# Designing an antibody against an expansin-like domain

The surface this antibody covers is made of neighbouring loops and parts of strands, mixing exposed hydrophobic side chains with serine, asparagine and aspartate. It belongs to a bacterial expansin-like EG45 domain-containing protein.

Target sequence: MVAAINQADYATAAWCGACVDVTGPNGTVKVRIVDRCPGCVKGDLDLSRQAFEKIATLSAGRVPITWRESSCDVSGPLAYHFKDGANAFWTAIQIRNHRYPIAKVEAQVNGAYANIARVDYNYFIQTSGLGPGPYALRVTDTRGHVIEDTGIALGDNVTRTGAAQFPSCP

Starting antibody Fv: VH: EVKLVESGGGLVKPGGSLKLSCAASGFTFSSSIMSWVRQTADKRLEWVASINYGSYSFYSGSVKGRFTISRDIARNILYLQMSSLRSEDTAMYYCARQQSPDVPFAYWGQGTLVTVSA VL: DVVVTQTPLSLPVSLGDQASISCRSSQSLQLSNGNTILEWYLQKPGQSPKLLIYKVSNRFSGVPDRFSGSGSGTDFTLKISRVEAEDLGVYYCFQLVANLLTFGGGTKLEIK

Modelled complex:
Amino acid sequence: MVAAINQADYATAAWCGACVDVTGPNGTVKVRIVDRCPGCVKGDLDLSRQAFEKIATLSAGRVPITWRESSCDVSGPLAYHFKDGANAFWTAIQIRNHRYPIAKVEAQVNGAYANIARVDYNYFIQTSGLGPGPYALRVTDTRGHVIEDTGIALGDNVTRTGAAQFPSCP
Amino acid sequence: EVKLVESGGGLVKPGGSLKLSCAASGFTFSSSIMSWVRQTADKRLEWVASINYGSYSFYSGSVKGRFTISRDIARNILYLQMSSLRSEDTAMYYCARQQSPDVPFAYWGQGTLVTVSA
Amino acid sequence: DVVVTQTPLSLPVSLGDQASISCRSSQSLQLSNGNTILEWYLQKPGQSPKLLIYKVSNRFSGVPDRFSGSGSGTDFTLKISRVEAEDLGVYYCFQLVANLLTFGGGTKLEIK
Repeated sequence: MVAAINQADYATAAWCGACVDVTGPNGTVKVRIVDRCPGCVKGDLDLSRQAFEKIATLSAGRVPITWRESSCDVSGPLAYHFKDGANAFWTAIQIRNHRYPIAKVEAQVNGAYANIARVDYNYFIQTSGLGPGPYALRVTDTRGHVIEDTGIALGDNVTRTGAAQFPSCP
Repeated sequence: EVKLVESGGGLVKPGGSLKLSCAASGFTFSSSIMSWVRQTADKRLEWVASINYGSYSFYSGSVKGRFTISRDIARNILYLQMSSLRSEDTAMYYCARQQSPDVPFAYWGQGTLVTVSA
Repeated sequence: DVVVTQTPLSLPVSLGDQASISCRSSQSLQLSNGNTILEWYLQKPGQSPKLLIYKVSNRFSGVPDRFSGSGSGTDFTLKISRVEAEDLGVYYCFQLVANLLTFGGGTKLEIK
């Protein structure tokens, strides 16, 4: 169950990887935002066929919807994916398997956490590098929950498993 | 023209401390990634430490916890504060400037010699 | 760990000869994006290292045409088409893959 989000709401990829509840004429479905829809207007989502069928008749093509942030149905800890070409002098990290949208990512450098900027393709990139690692990373979701993971090893196009996940809300 | 001039090397006893300087000119120092690279007596080259645009510092495993790289942007000076020195830290220490992430040691200074000996 | 081995350790030549220096890694240096960070440096007697070649085959600014780099994967070569006296010294290769920054042990180019 996936969707693309309109360009205006996409902005700096803040919604990428997030989950939303989408309500249409025939019901509500939970989807994960996985892409940008450049041809969509603000407030629009481009749903997968499977997701669309949960809220409307497929032949309708386009229907009025409302949507809001929701928790993703995830199991296990956060995962940290290092982009192809990541190295000590250019480091790009994507957060995966997160229950809530990611607000910021920080790396501990010289005993203090410092922010890593998000880019349009949903990576957090230090264009001058974070060193050879391993890293201590601090991840904050949009609900204010904070996770600190240590020992996250740098690699070229590799995914590392953390130790914790954002809490479920009732 | 890029110019890098190291200084502050000398003879020091094991467990001692020494602070190296690298005076830089001919480029925008505040937006440059700078490194220390050393050459040991057997002529091997080893990366030591780097400092990036945001003054994030990172170190090779052999010096982490003992060396501190820093910079004075107003004076265009790169520093390496060395402590808990060992005989294996004996080397010629070079200051280097990055051209791009793919070319981390594009420009080198002349070096300054550090000798750690009882 | 990536081990980088240079051969030969010493390369005696006559001026005007072609010279060829090898750098071999224990693992492929090709990154997932298709790029390879492999550099060559020359350290002349009494001087600091100077960059010659970056990204396998690109000459750095001011480097003469007689220097060329080639190779892929695990095997890389620096060639000097006509050795001049100013080319004498120790040549180092350097690699960067993720967290691994490794210089080769050096090849001394000298007059026989």

Structures and effects are computed, not measured: each outcome comes from comparing predicted interfaces. Antibody residues carry H: or L: for the heavy or light chain, numbered sequentially along each, and target residues have no prefix. Each variant is built on the running best, initially the starting antibody, and compared with it.

## The heavy-chain loops and Ser128

Problem: What do H:S100P and H:V103I do in CDR-H3?

Solution: Predicted affinity increases, and both mutations carry forward. Neither position touches the target steadily, before or after. Elsewhere, H:Ile33 and H:Ser50 gain contact with Phe89 while H:Phe58 loses it. Proline and branched isoleucine may act indirectly, by shaping the loop.

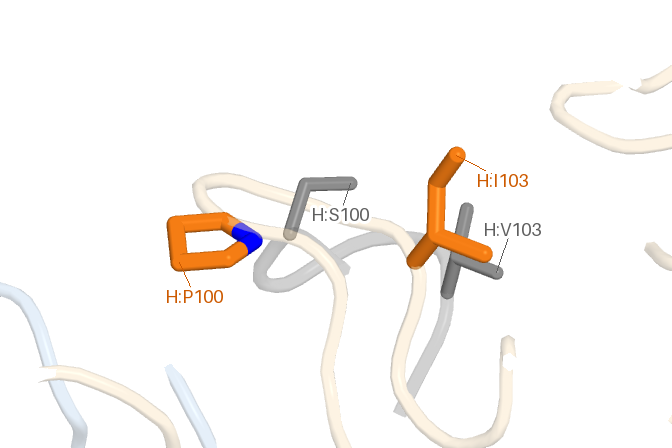
H:S100P and H:V103I, with old side chains gray and new ones orange; target residues, blue in other close-ups, are too distant to appear. In every panel, a dashed line is a polar contact in that particular model; the discussion ignores those that don't recur across predictions.

Problem: How do H:N52H and H:Y53S in CDR-H2 fare with L:A98G and L:N99F in CDR-L3?

Solution: The variant is predicted to bind far more weakly. Originally, H:Asn52 and H:Tyr53 hydrogen-bond to Ser128, L:Ala98 pairs backbones with Ala88, and L:Asn99 rests against Pro132 and Leu154. The new complex cannot be placed reliably, perhaps because two separate patches are disturbed at once.

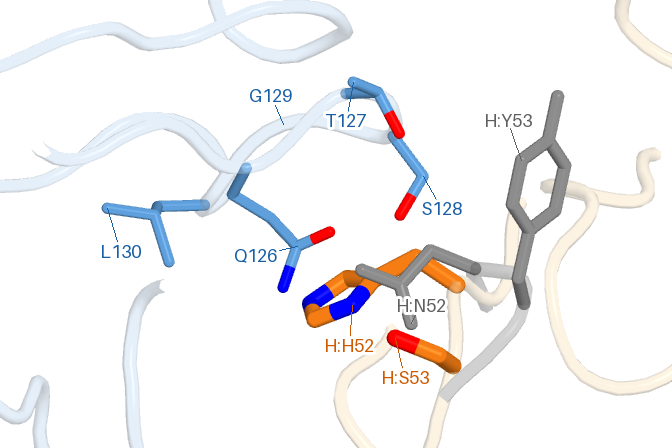
H:N52H and H:Y53S beside Ser128 and Gly129.

Problem: What follows from H:S57Y in CDR-H2 and L:L101Q in CDR-L3?

Solution: Predicted affinity decreases sharply, and no dependable pose emerges. H:Ser57 had a backbone hydrogen bond with Asn110, and L:Leu101 lay against Phe89. Tyrosine may crowd the first site, or polar glutamine may suit the aromatic ring poorly.

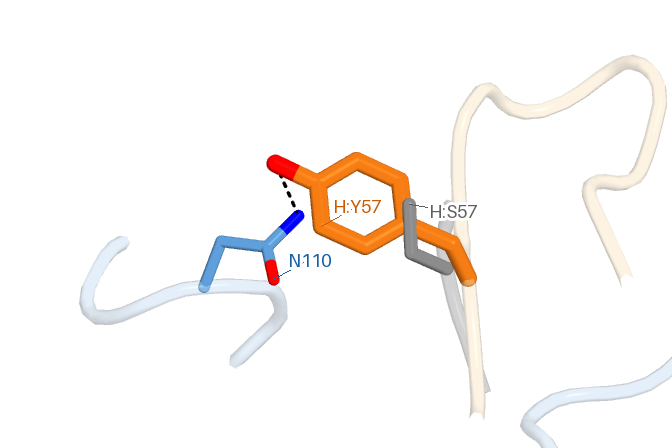
H:S57Y beside Asn110.

Problem: What happens with H:Y53T and H:G54L in CDR-H2?

Solution: This pair is predicted to bind more tightly and joins the running best. H:Thr53 keeps tyrosine's packing and backbone hydrogen bond with Ser128 and adds another hydrogen bond, plausibly because its short side chain holds a hydroxyl nearby. H:Leu54 brushes Gln126 and Ser128, where glycine had no steady contact. Either mutation could contribute.

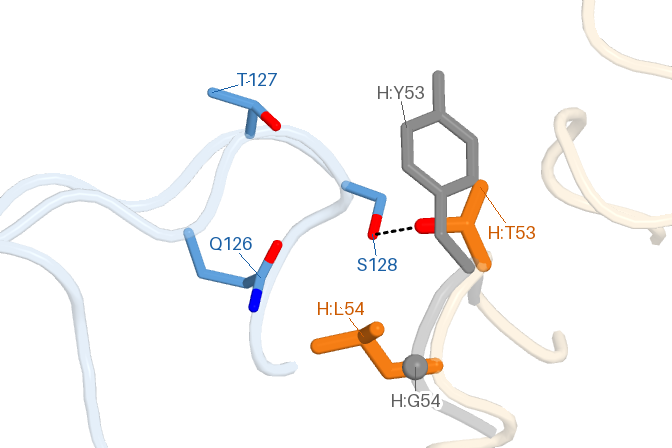
H:Y53T and H:G54L beside Gln126 and Ser128.

## Around Phe89

Problem: How does the interface respond to H:S35T, H:F58D, H:F105Y and L:L101M?

Solution: Predicted affinity decreases greatly, leaving the binding mode uncertain. H:Phe105, L:Leu101 and, marginally, H:Ser35 all touched Phe89, while H:Phe58 covered Gly129 through Pro132. Putting charged aspartate on that largely nonpolar stretch is one likely cost among several.

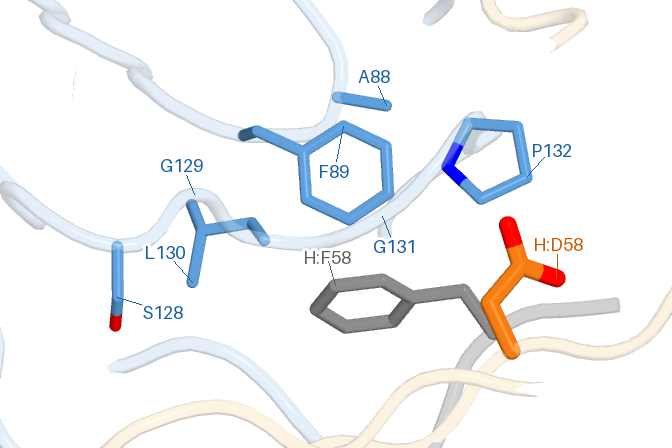
H:F58D near Phe89 and Gly129 through Pro132.

Problem: What about H:N52F, H:L54F, H:P104E and L:A98D?

Solution: The antibody is predicted to bind much more weakly, with no trustworthy pose. Phenylalanine cannot reproduce H:Asn52's side-chain hydrogen bonding at Ser128 and Gly129, and it enlarges the lightly engaged H:Leu54. The acids replace H:Pro104 against Phe89 and L:Ala98 against Asp156, so burying charge or repelling the target's aspartate may also matter.

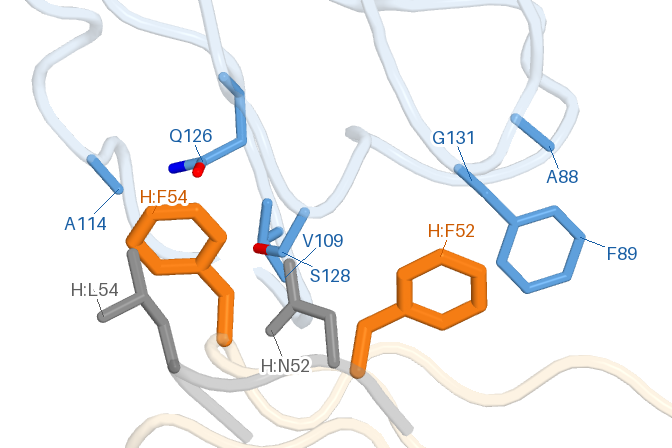
H:N52F and H:L54F near Val109, Gln126 and Ser128.

Problem: What is the effect of H:T53H in CDR-H2 with H:F105S in CDR-H3?

Solution: Predicted affinity decreases steeply. H:His53 still hydrogen-bonds to Ser128 but lacks threonine's backbone bond, and H:Asn52 loses its bonds to Ser128 and Gly129. Small H:Ser105 gives up phenylalanine's contact with Phe89. Both the polar network and the aromatic packing appear to suffer.

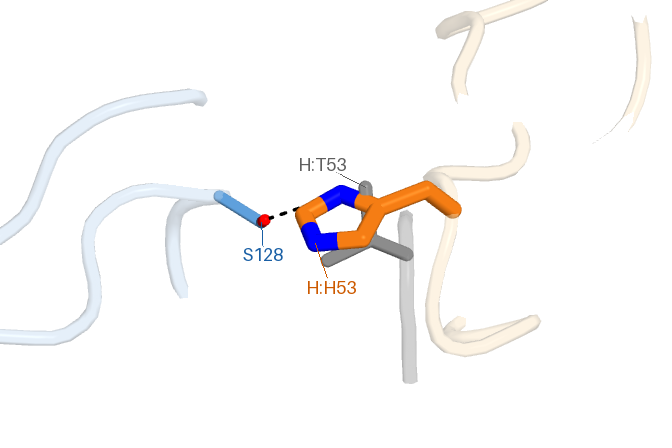
H:T53H beside Ser128.

Problem: How do H:S35Y in CDR-H1 and L:L96H in CDR-L3 perform?

Solution: They are predicted to bind far more weakly, and the pose is unresolved. H:Ser35 only grazed Phe89, while L:Leu96 fitted against Asn87 and Phe89. The incoming rings may crowd the space that Phe89 occupies.

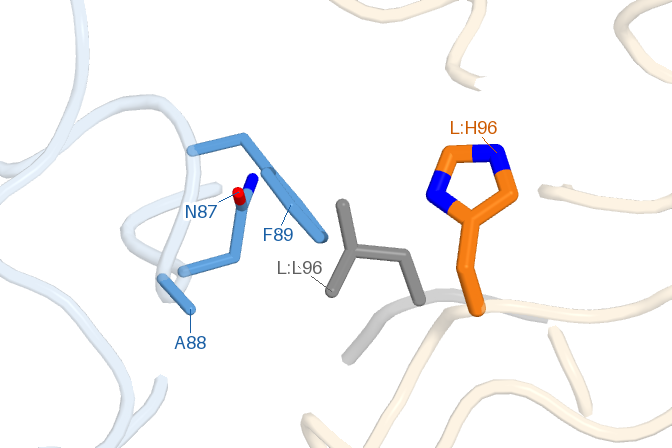
L:L96H beside Asn87 and Phe89.

Problem: What comes of H:S50P in CDR-H2 and L:I37F in CDR-L1?

Solution: Predicted affinity decreases substantially. Both positions keep their contacts, H:Pro50 with Phe89 and L:Phe37 faintly with Asn87. However, H:Trp47 leaves Pro132 and H:Asn52 loses its bond to Ser128, while H:Leu54 gains packing. Proline may distort the base of CDR-H2, but the contacts do not settle the cause.

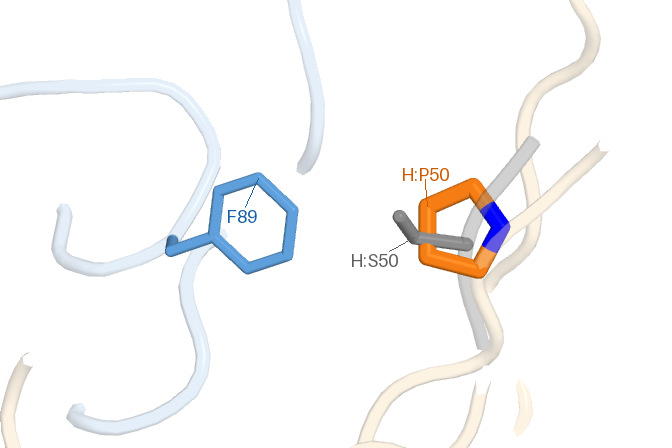
H:S50P beside Phe89.

Problem: Do H:I33V in CDR-H1 and L:L31E in CDR-L1 matter?

Solution: Predicted affinity is essentially unchanged, so the running best stays. Valine touches Phe89 and Ser128 as isoleucine did, and glutamate takes over leucine's contact with Gly85. The charge may be tolerated because this peripheral position is open to water.

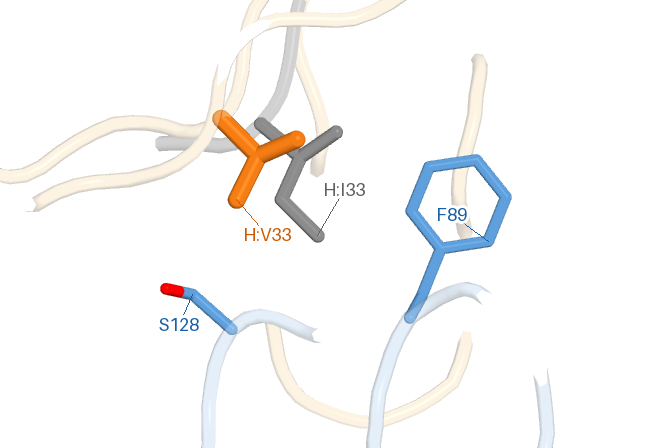
H:I33V beside Phe89 and Ser128.

## CDR-L3 and the first two heavy-chain loops

Problem: What results from H:I33L, H:S57A, H:F58W and L:A98L?

Solution: Predicted affinity increases, and all four enter the running best. H:Leu33 retains Phe89 and Ser128, while H:Ala57 drops a faint contact with Asn110. H:Trp58 trades Gly129 and Leu130 for Ala88 and Phe89, still covering Gly131 and Pro132. L:Leu98 loses a backbone bond to Ala86, keeps the one to Ala88 and newly reaches Leu154. Broader hydrophobic packing may outweigh the lost hydrogen bonds, including H:Asn52's to Ser128, but no mutation is isolated.

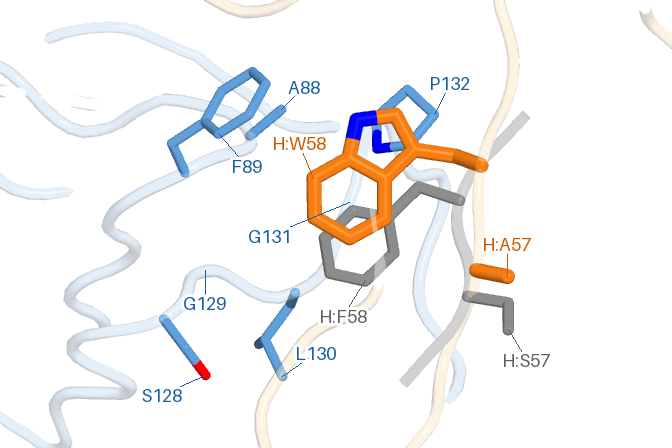
H:F58W and H:S57A near Phe89, Gly131 and Pro132.

Problem: What do H:P101W in CDR-H3 and L:L98M in CDR-L3 bring?

Solution: The pair is predicted to bind more weakly. H:Pro101 sat against Trp90, which the larger tryptophan hardly reaches. Methionine preserves the backbone bond to Ala88 but loses leucine's contact with Leu154. Nonpolar shape seems to count for more than size here.

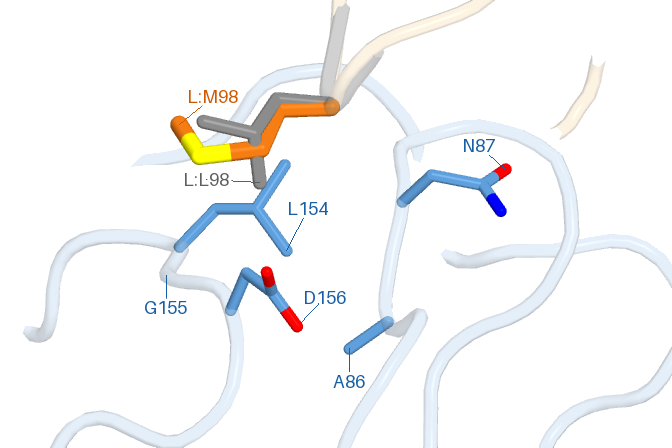
L:L98M near Leu154, Gly155 and Asp156.

Problem: How does H:T53V combine with L:L96W?

Solution: Predicted affinity decreases markedly. Valine matches threonine's shape but has no hydroxyl, so the side-chain bonds to Gln126 and Ser128 disappear. L:Trp96 touches Asn87 and Phe89 as leucine did, yet H:Ser50 loses Phe89, suggesting that the larger ring shifts the fit.

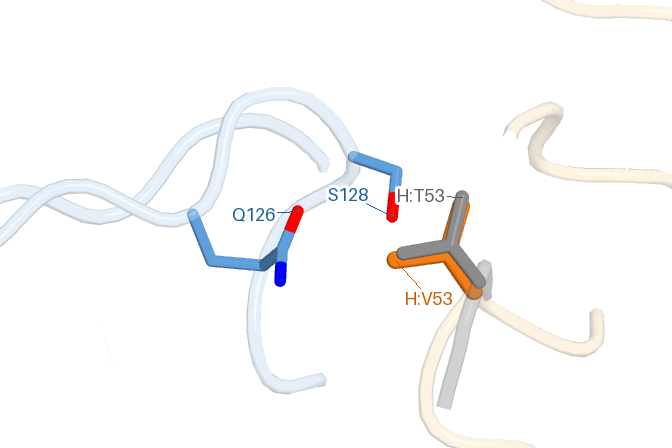
H:T53V beside Gln126 and Ser128.

Problem: And what of H:L33Y with L:L96F?

Solution: This variant is predicted to bind much more weakly. Both rings keep the leucines' partners: Phe89 and Ser128 for H:Tyr33, Asn87 and Phe89 for L:Phe96. Only H:Ser50's contact with Phe89 goes. That alone hardly explains the drop, though crowding around Phe89 could.

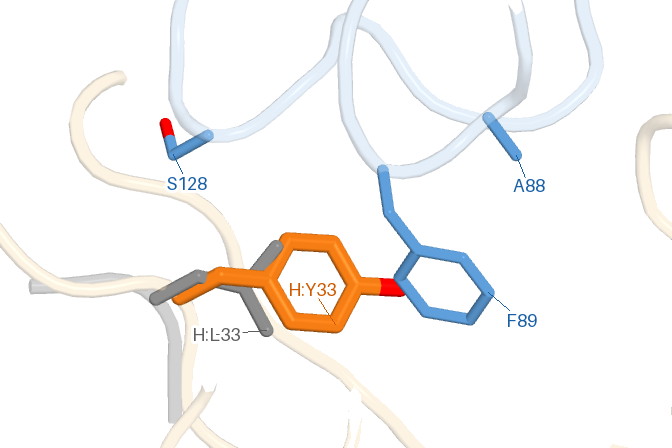
H:L33Y beside Phe89 and Ser128.

## CDR-L1 and Asp84

Problem: What happens with H:P100T in CDR-H3 and L:N33S in CDR-L1?

Solution: Predicted affinity decreases. H:Pro100 touches Thr127 in the running best, but threonine does not, and H:Gln98 loses its bond to the Thr127 backbone. L:Ser33 still touches Asp84, without asparagine's hydrogen bond. Either set of losses could be responsible.

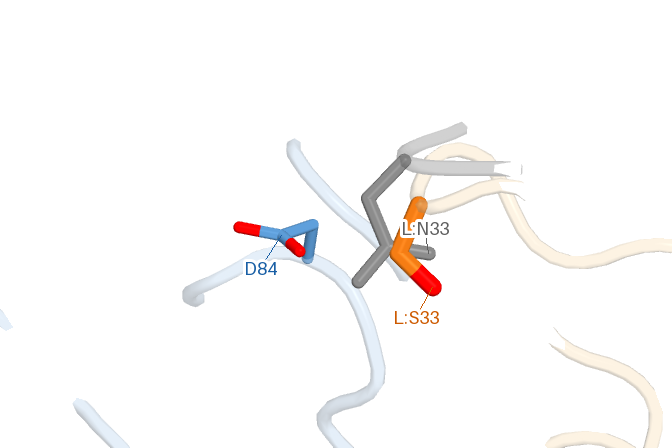
L:N33S beside Asp84.

Problem: How do the neighbouring mutations L:S32T and L:N33H fare?

Solution: Predicted affinity holds about level, and neither is kept. Threonine gives up serine's contacts with Asp156 and Asn157, and histidine bonds to Asn157 in place of Asp84. L:Asn35 picks up a hydrogen bond to Asp84, which may compensate.

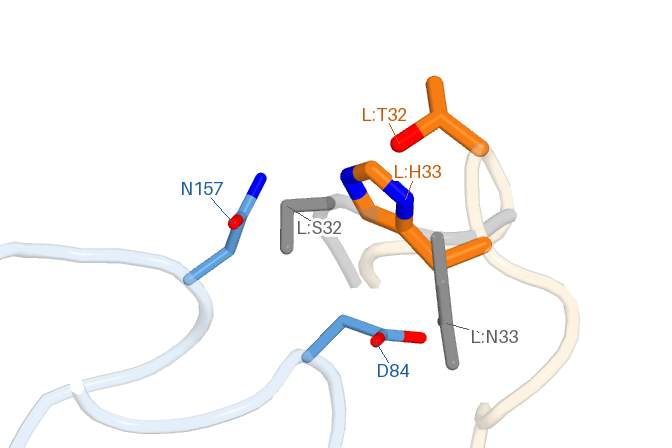
L:S32T and L:N33H near Asp84 and Asn157, with the old binder overlaid on the new pose.

Problem: What changes with H:W58F and L:N33K?

Solution: The variant is predicted to bind about as tightly, leaving the running best in place. Phenylalanine covers the same residues as tryptophan, suggesting that either ring serves. Lysine loses asparagine's bond to Asp84 and, despite its opposite charge, forms no steady contact. L:Asn35 again bonds to Asp84 instead.

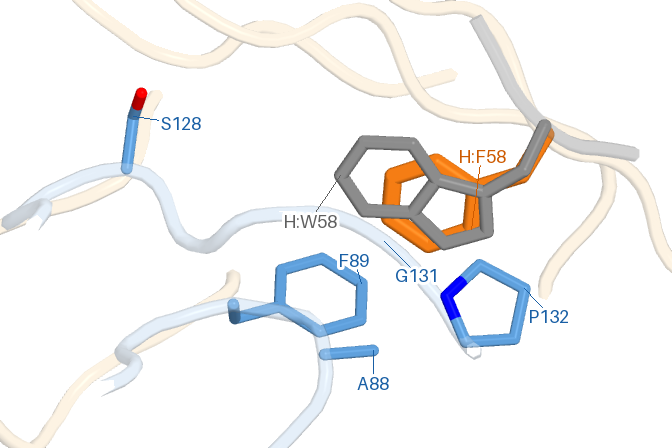
H:W58F near Ala88, Phe89, Gly131 and Pro132.

## What the target wants

The best design overall carries H:I33L, H:Y53T, H:G54L, H:S57A, H:F58W, H:S100P, H:V103I and L:A98L. It is predicted to bind far more tightly than the starting antibody, with a confidently modelled interface.

Final antibody Fv: VH: EVKLVESGGGLVKPGGSLKLSCAASGFTFSSSLMSWVRQTADKRLEWVASINTLSYAWYSGSVKGRFTISRDIARNILYLQMSSLRSEDTAMYYCARQQPPDIPFAYWGQGTLVTVSA VL: DVVVTQTPLSLPVSLGDQASISCRSSQSLQLSNGNTILEWYLQKPGQSPKLLIYKVSNRFSGVPDRFSGSGSGTDFTLKISRVEAEDLGVYYCFQLVLNLLTFGGGTKLEIK

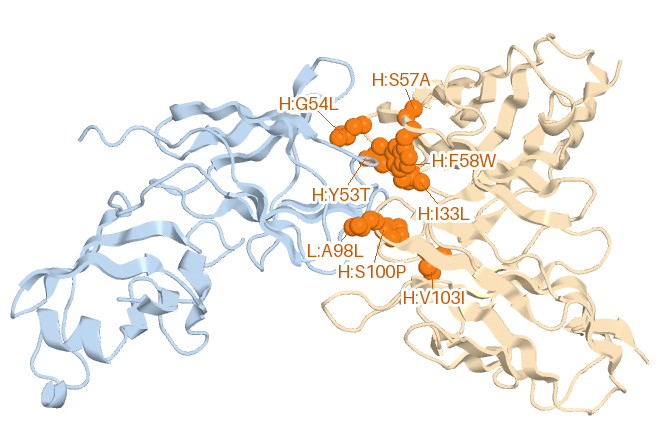
The final complex, with the target pale blue, the binder pale orange and side chains that differ from the start as orange spheres.

The predictions favor a snug, mostly nonpolar surround for Phe89: aliphatic side chains at H:33, L:96 and L:101, proline at H:104, and tryptophan or phenylalanine at H:58, reaching across to Pro132. Beside it, they favor asparagine at H:52 and threonine at H:53 for hydrogen bonding along Gln126 to Gly129. Leucines at H:54 and L:98 cover Val109 and Leu154 respectively, and prolines at H:100 and H:101 meet Thr127 and Trp90. CDR-L1 is more forgiving, apparently so long as Asp84 keeps a hydrogen-bond partner.

The predictions argue against new rings at H:33, H:35 or L:96, acids facing Phe89, proline at H:50 and removing the hydroxyl at H:53. Because the mutations are all tested in groups, these single-position preferences remain inferences.